# Fitting a minibinder to the strands and helices of an LD-carboxypeptidase

The site on this Weeksellaceae LD-carboxypeptidase mixes several kinds of chemistry. Strand edges offer backbone hydrogen bonds, leucines and isoleucines offer nonpolar surface, and charged side chains lie close by. A binder has to suit them all in a single pose. Our starting point is a 92-residue minibinder that meets the site mainly through helices 3 and 4 and a C-terminal strand.

Target sequence, possibly one domain of the enzyme: MIFNLLEGKDIQHTLKPHSLNRKGKAKGRLVGGNLALIYALLGTRYSFDFKDNILFIEEIGESFYALDRMLMSLEMAGAFKKIAGLVVGGMINMGKEKDNKDYEFSFDNFAYELIYNRIERYNFPVIFGF

Starting binder: SRRRAEVRREAERMKARGASAEEFERFFDRVSREYGLPIARVAIRDYFIFYRVTGKDLKRRLRENPDDEEALRLTRVFNSLLQRSAEFTIDV

Predicted complex (target, then binder):
């Protein structure tokens, strides 16, 4: 599995395959960022265009309920019908209260499974663990 | 690296003095030009620097007031940092 960052020089990142990855090829501008902040811009004049772009999402410290709600809102906004591909970064310290309780555990794979379940019906390529 | 630490410290000073979204946009434009790295790598670096400096604060502000105009403008700058890459390719 290879993906490239193009800017006039070849930059290639070969990632360890993730079992949830969805095969395919896509090109586009990289858009997105922190999921909660993408969510906050939906429906405002500050939102960005999803069409034909590669969406990157990452999150830190959100409950699984909040994650699912934000994914549902993106779906309702039509993001997953418009993007050319999805790149999922870290999902760190997920699944507990947003208050920092010094939990030792991260359930990153469960967050990835929630994302996969939401986007499974679409056809774009997906990379997890970016 | 020393370059990333320098950018982070300046971004922290900018946050502390209440720099505007426009000021942050100009700052990251300058950083992209000055460091000579591939634009995509700079864009990803700047994205994560900005998150560490302001991202958690922006999340809190927008939960408290979804119509916080300055937080919305800063968030647009934050989300646009990745778009400084020219083209991104997936081949899975």
């Amino acid at each position: 599995m290879i993906f490239n960052l193009l800017e006039g020089k070849d930059i290639q990142h070969t990632l360890k395959p993730h079992s949830l990855n969805r095969k395919g090829k896509a090109k586009g501008r990289l858009v997105g960022g922190n999921l909660a902040l993408i969510y906050a811009l939906l429906g405002t004049r500050y939102s960005f265009d999803f069409k034909d772009n590669i969406l990157f999402i990452e999150e830190i410290g959100e409950s699984f309920y909040a994650l699912d709600r934000m994914l549902m809102s993106l779906e309702m906004a039509g993001a997953f019908k418009k993007i050319a591909g999805l790149v999922v970064g870290g999902m760190i310290n997920m699944g507990k209260e947003k208050d920092n309780k010094d939990y030792e555990f991260s359930f990153d794979n469960f967050a990835y499974e929630l994302i996969y379940n939401r986007i499974e019906r679409y056809n774009f390529p997906v990379i997890f663990g970016f | 690296s020393r370059r990333r630490a320098e950018v982070r410290r300046e971004a922290e000073r900018m946050k502390a003095r209440g720099a505007s979204a426009e000021e942050f946009e100009r700052f990251f434009d300058r950083v992209s030009r000055e460091y000579g790295l591939p634009i995509a790598r700079v864009a990803i670096r700047d994205y994560f620097i900005f998150y560490r400096v302001t991202g958690k604060d922006l999340k809190r502000r927008l939960r408290e007031n979804p119509d916080d105009e300055e937080a919305l403008r800063l968030t647009r700058v934050f989300n646009s940092l990745l778009q400084r890459s020219a083209e991104f390719t997936i081949d899975v």

All structures here are computed, and every verdict on binding is a prediction drawn from the modeled interface, not a measurement. Each step mutates the running best and is compared with it.

## Step 1: I39Y, E69Q and V92D

With I39Y, E69Q and V92D, the binder is far less likely to bind, by the model. The loop residue I39 rested against target E7, whereas tyrosine finds no stable partner. On helix 4, glutamine lacks the charge behind E69's salt bridge to target R45 and also loses the hydrogen bond to target Y46. At the strand's tip, aspartate keeps the backbone bond to target G24 but gives up valine's packing on target M1, K23 and I127. Any of these losses could matter, and the starting design remains the running best.

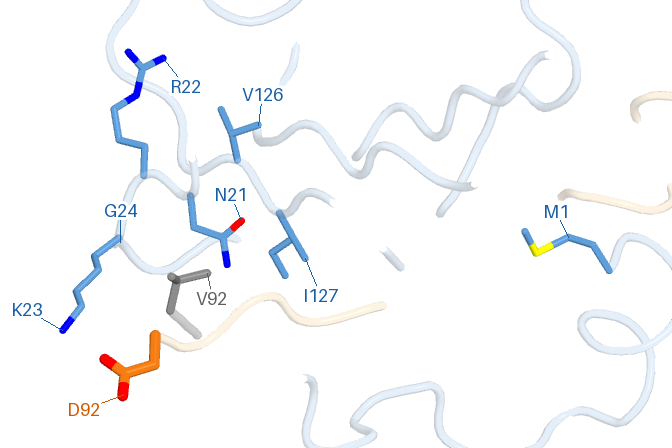
V92D near target M1, K23, G24 and I127, with the old side chain gray, the new one orange and target residues blue. Dashes in these pictures mark polar contacts in a single prediction; only those that persist from model to model count as bonds in the text.

## Step 2: F88L

F88L makes the binder more likely to bind, by the model. In the binder's strand, F88 touched target F3, L5, L30, I54 and F130. Leucine keeps only the packing on I54 and the backbone bond to target G28. Meanwhile, binder I44 on helix 3 settles against target L30 and F56, although binder Y47 loses its hydrogen bond to target E58. The smaller side chain may leave room for helix 3 to sit better on this nonpolar patch. F88L is carried forward.

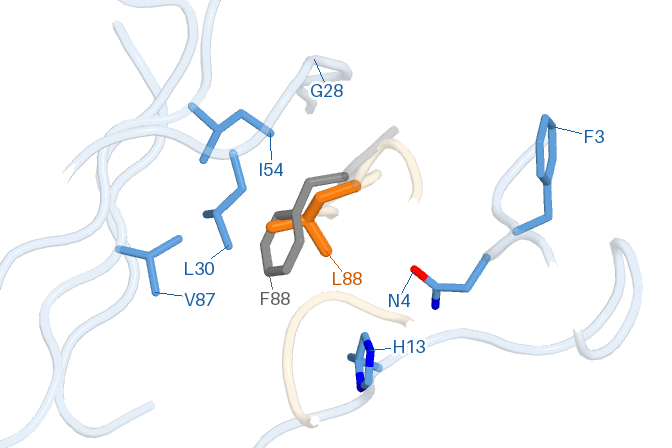
F88L among target F3, G28, L30, I54 and V87.

## Step 3: Y51R, L82M and L88Y

The model rates Y51R, L82M and L88Y together as far less likely to bind. Arginine on helix 3 loses Y51's packing on target N34 and L37. Methionine on helix 4 still reaches target F56 but leaves L30 and V31. Tyrosine at 88 trades target I54 for L30, and binder I44 loses its packing on target L30, F56 and F130. An aromatic ring at 88 may crowd I44, though its effect cannot be separated from the other mutations. None is kept.

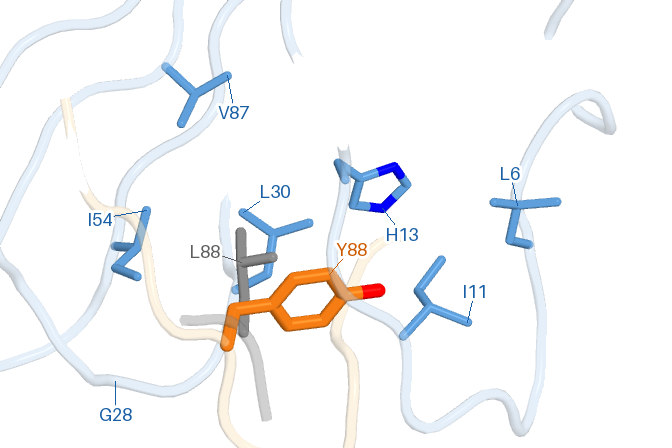
L88Y near target L6, G28, L30 and I54.

## Step 4: Y47D

Y47D leaves the design far less likely to bind in the model and is dropped. From helix 3, Y47 lay against target G33 and N34 and hydrogen-bonded to the N34 backbone. Aspartate holds no lasting contact, the pose shifts, and binder I44 leaves its patch. A short, negatively charged side chain probably cannot replace the ring's reach and flat surface.

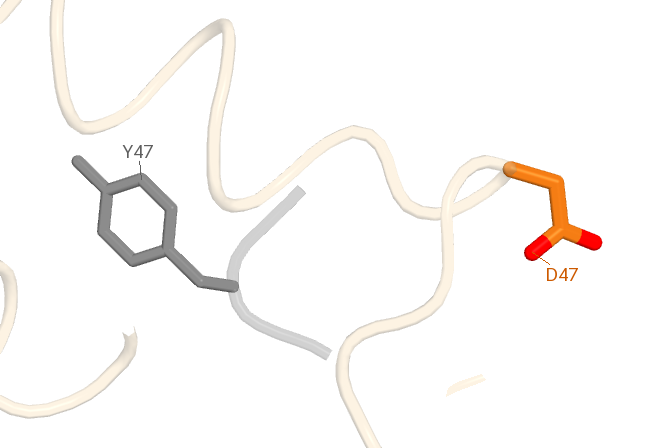
Y47D with the old binder overlaid on the new pose and no target residue near enough to draw.

## Step 5: K59A, E69R and A86R

Combining K59A, E69R and A86R gives a design that is far less likely to bind, by the model, which cannot place it with confidence. K59 on helix 3 formed salt bridges with target E59 and E62 and a hydrogen bond to the target I60 backbone, none of which alanine's side chain can make. E69R puts a positive charge where the binder paired with target R45. A86, in a loop, had no regular partner. Lost charge pairing is a plausible cause, and the running best is unchanged.

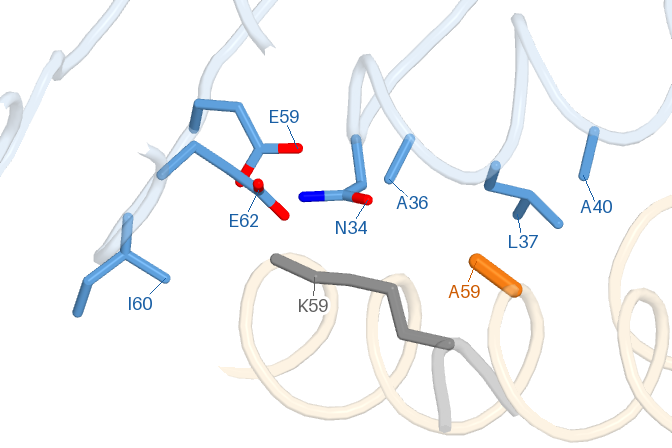
K59A near target A36, E59, I60 and E62.

## Step 6: S85F

After S85F, the model finds the binder far less likely to bind. S85, in the loop before the strand, only grazed target R29 and L30. Phenylalanine packs on L30, but binder I44 loses target L30, F56 and F130. The ring seems to gain its contact at the expense of helix 3, and serine stays.

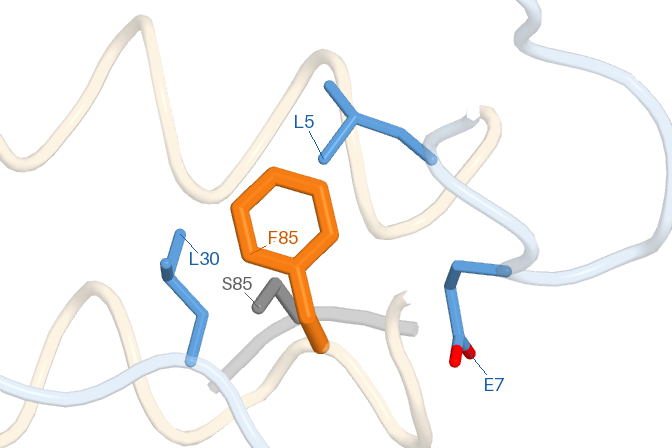
S85F near target L5, E7 and L30.

## Step 7: R41I, Y51H and K59L

R41I, Y51H and K59L, all on helix 3, make the design far less likely to bind, by the model, and no reliable pose emerges. R41 had rested on target H13, and Y51 on target N34 and L37. Leucine at 59 offers more bulk than alanine, but no charge for target E59 and E62. Both designs lacking this lysine lose a dependable pose, which suggests that it matters, although neither tests it alone. These mutations are discarded.

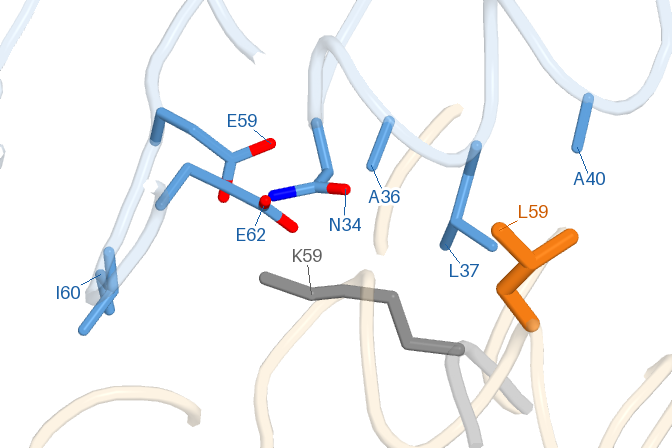
K59L near target A36, E59, I60 and E62.

## Step 8: A86I

By the model, A86I is far less likely to bind than the running best. Alanine made no persistent contact from its loop, and isoleucine merely brushes target L6. Elsewhere, binder I44 loses target F56, binder Y47 its packing on target N34, and binder L72 target L41. A bulky, branched residue may strain the connection between helix 4 and the strand, so alanine is retained.

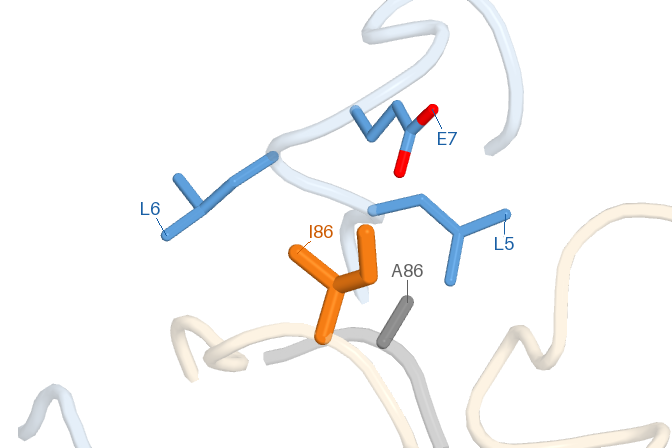
A86I near target L5, L6 and E7.

## Step 9: I90V

Although I90V removes just one carbon, the model judges the design far less likely to bind. In the strand, I90 bonded to the backbone of target A26 and packed on target A26, I54, P125 and I127. Valine keeps P125 and I127 but leaves I54, moves toward target R22 and K23, and bonds to target G24 instead. The strand slips along its partner, the pose shifts, and binder I44 loses its patch. Valine may be too short to hold the strand in register, and it is not adopted.

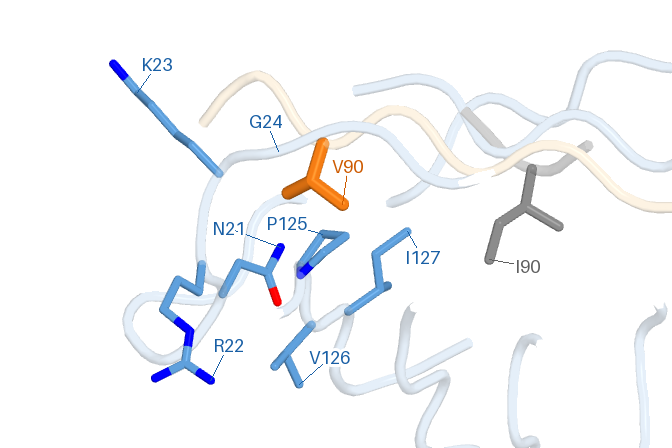
I90V near target R22, K23, G24, P125 and I127, with the old binder overlaid on the new pose.

## Step 10: I44Q, Q83M and D91S

Together, I44Q, Q83M and D91S are far less likely to bind, by the model. Polar glutamine abandons I44's packing on target L30, F56 and F130. Methionine on helix 4 keeps target V31 but loses Q83's backbone-mediated bonds to target R29 and L30. Serine in the strand only skims target K25, where D91 packed. Binder Y47 regains its bond to target E58, which evidently does not compensate. The blame cannot be divided, and the running best stands.

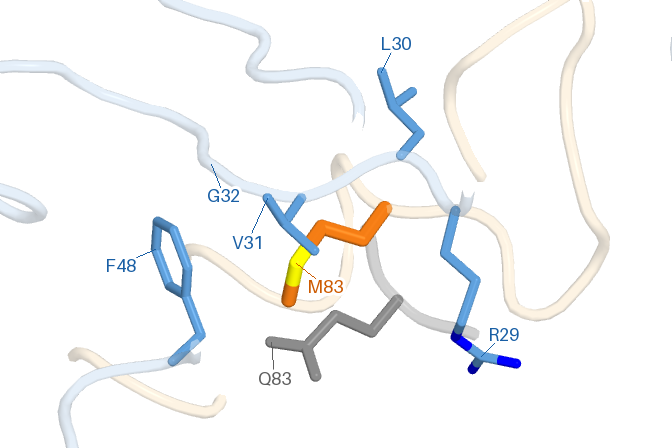
Q83M near target R29, L30, V31 and G32.

## Step 11: L37G

The binder with L37G is less likely to bind, according to the model. Neither leucine nor glycine at this binder loop position holds a contact with the target, so direct contacts do not explain the result. The pose nevertheless shifts, and binder I44 leaves its patch. Glycine may loosen the loop leading into helix 3. Leucine is kept.

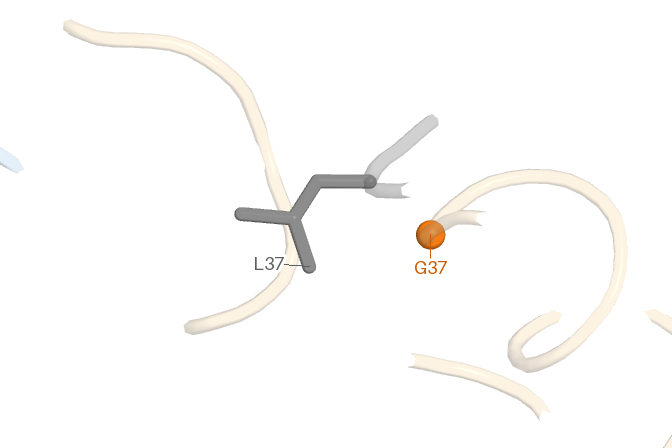
Binder L37G with the old binder overlaid on the new pose and no target residue near enough to draw.

## Step 12: Y47L

Y47L yields a design the model considers far less likely to bind. Like aspartate, leucine loses tyrosine's contacts with target G33 and N34, the pose moves, and binder I44 comes away. Since an acidic and a nonpolar replacement fare alike, the position probably needs something both lack, such as a long aromatic side chain tipped with a hydrogen-bond donor. Y47 remains.

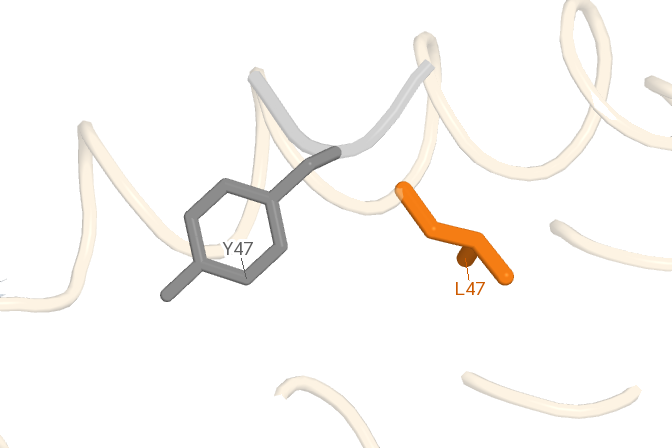
Y47L with the old binder overlaid on the new pose and no target residue near enough to draw.

## Step 13: I39S, N79L and I90L

With I39S, N79L and I90L, the design is more likely to bind, by the model. Where I39 now only grazed target E7, serine hydrogen-bonds to it. On helix 4, leucine turns N79's glancing contact into packing on target L37 and I38. L90 gives up target P125 and I127 for L5 and V87 while, unlike valine, keeping target I54 and the backbone bond to A26. Binder Y47 also recovers its bond to target E58. Each new side chain appears to suit its neighbors, but none can be credited alone. All are carried forward into the new running best.

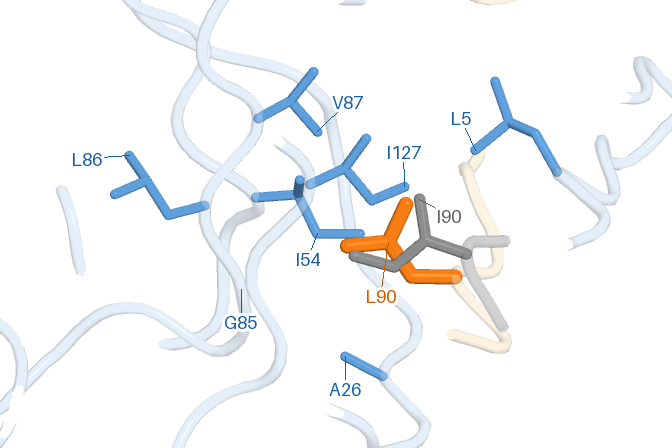
I90L among target L5, A26, I54, V87 and I127.

## Step 14: Y35M, A40S and E87G

Y35M, A40S and E87G leave the binder about as likely to bind as before, by the model. Position 35 on helix 2 has no steady contact with either side chain. Serine at binder position 40 loses alanine's backbone bond to target E7, and glycine in the loop loses E87's packing on target K27 and G28. These contacts seem dispensable, unless the effects offset one another. The running best does not change.

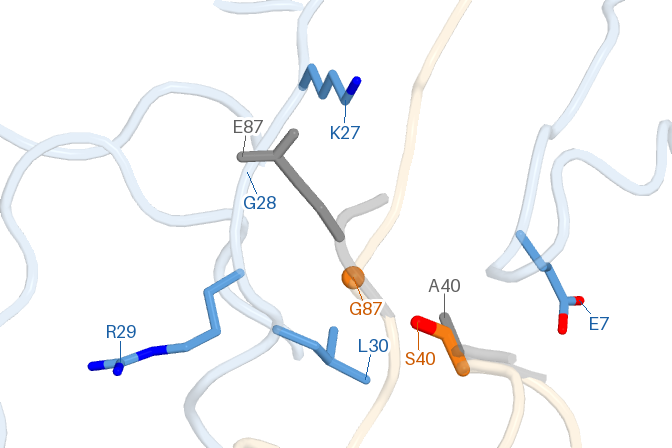
Binder E87G and A40S near target E7, K27, G28, R29 and L30.

## Step 15: P38L, G55T and R73A

In the model, P38L, G55T and R73A make the design far less likely to bind. Loop position 38 has no stable partner before or after. Threonine on helix 3 adds packing on target N34 and L37, which G55 hardly reached, and alanine on helix 4 still touches target Y46, as R73 did. However, binder S39 loses target E7 and binder R41 loses target H13. Removing proline may reshape that loop, or threonine may wedge helix 3 outward. The set is not kept.

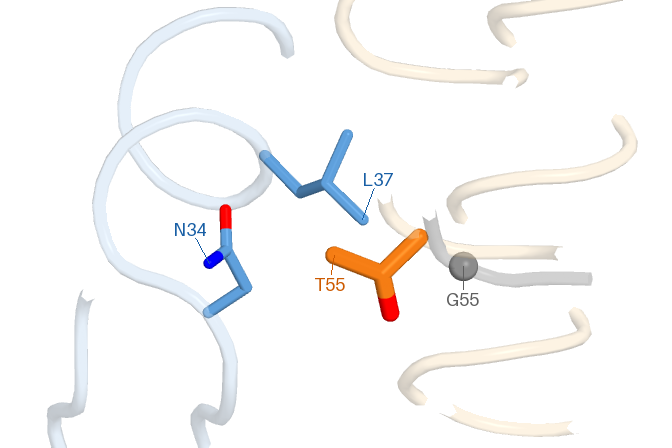
G55T near target N34 and L37.

## Step 16: L88V

A binder carrying L88V is about equally likely to bind, by the model. Valine preserves the backbone bond to target G28 and the packing on I54, exchanging target L5 for L30. Neighboring binder T89 loses its backbone bond to target L6. Either compact aliphatic side chain appears to fit here, and leucine stays in the running best.

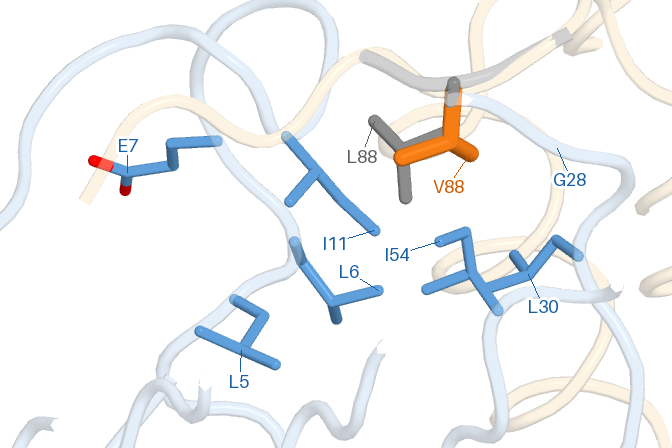
L88V near target L5, L6, G28, L30 and I54.

## What this target wants from a binder

The best design comes from step 13 and carries I39S, N79L, F88L and I90L. By the model, it is far more likely to bind than the starting design, and its predicted interface is confident.

Final binder: SRRRAEVRREAERMKARGASAEEFERFFDRVSREYGLPSARVAIRDYFIFYRVTGKDLKRRLRENPDDEEALRLTRVFLSLLQRSAELTLDV

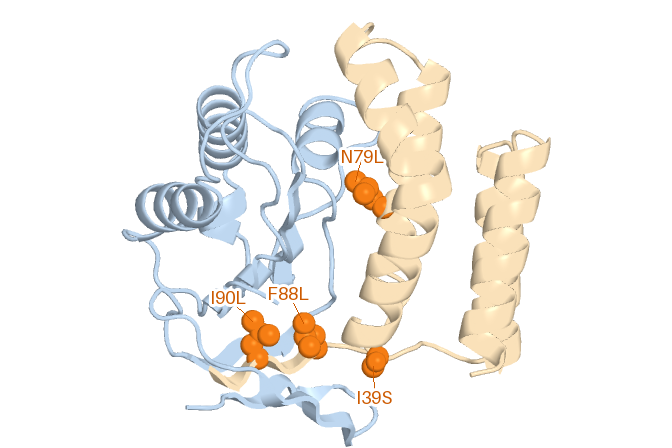
The final complex, with the target pale blue, the binder pale orange and side chains that differ from the start as orange spheres.

The predictions favor a binder strand paired with the target's backbone at G24, A26 and G28. Binder position 88 does best with leucine or valine, while 90 appears to need the reach of leucine or isoleucine toward target I54.

On helix 3, they favor tyrosine at 47, beside target G33, N34 and E58, and nonpolar I44 on target L30, F56 and F130. Loss of I44's packing accompanies many of the predicted setbacks. Evidence from combined mutations also supports binder K59 facing target E59 and E62, binder E69 facing target R45, binder L79 against target L37 and I38, and binder S39 beside target E7.

The predictions disfavor bulky side chains at binder positions 85 and 86, glycine at 37, valine at 90, and probably an aromatic ring at 88. On this target, an added contact seems worthwhile only when helix 3 and the strand can both stay seated.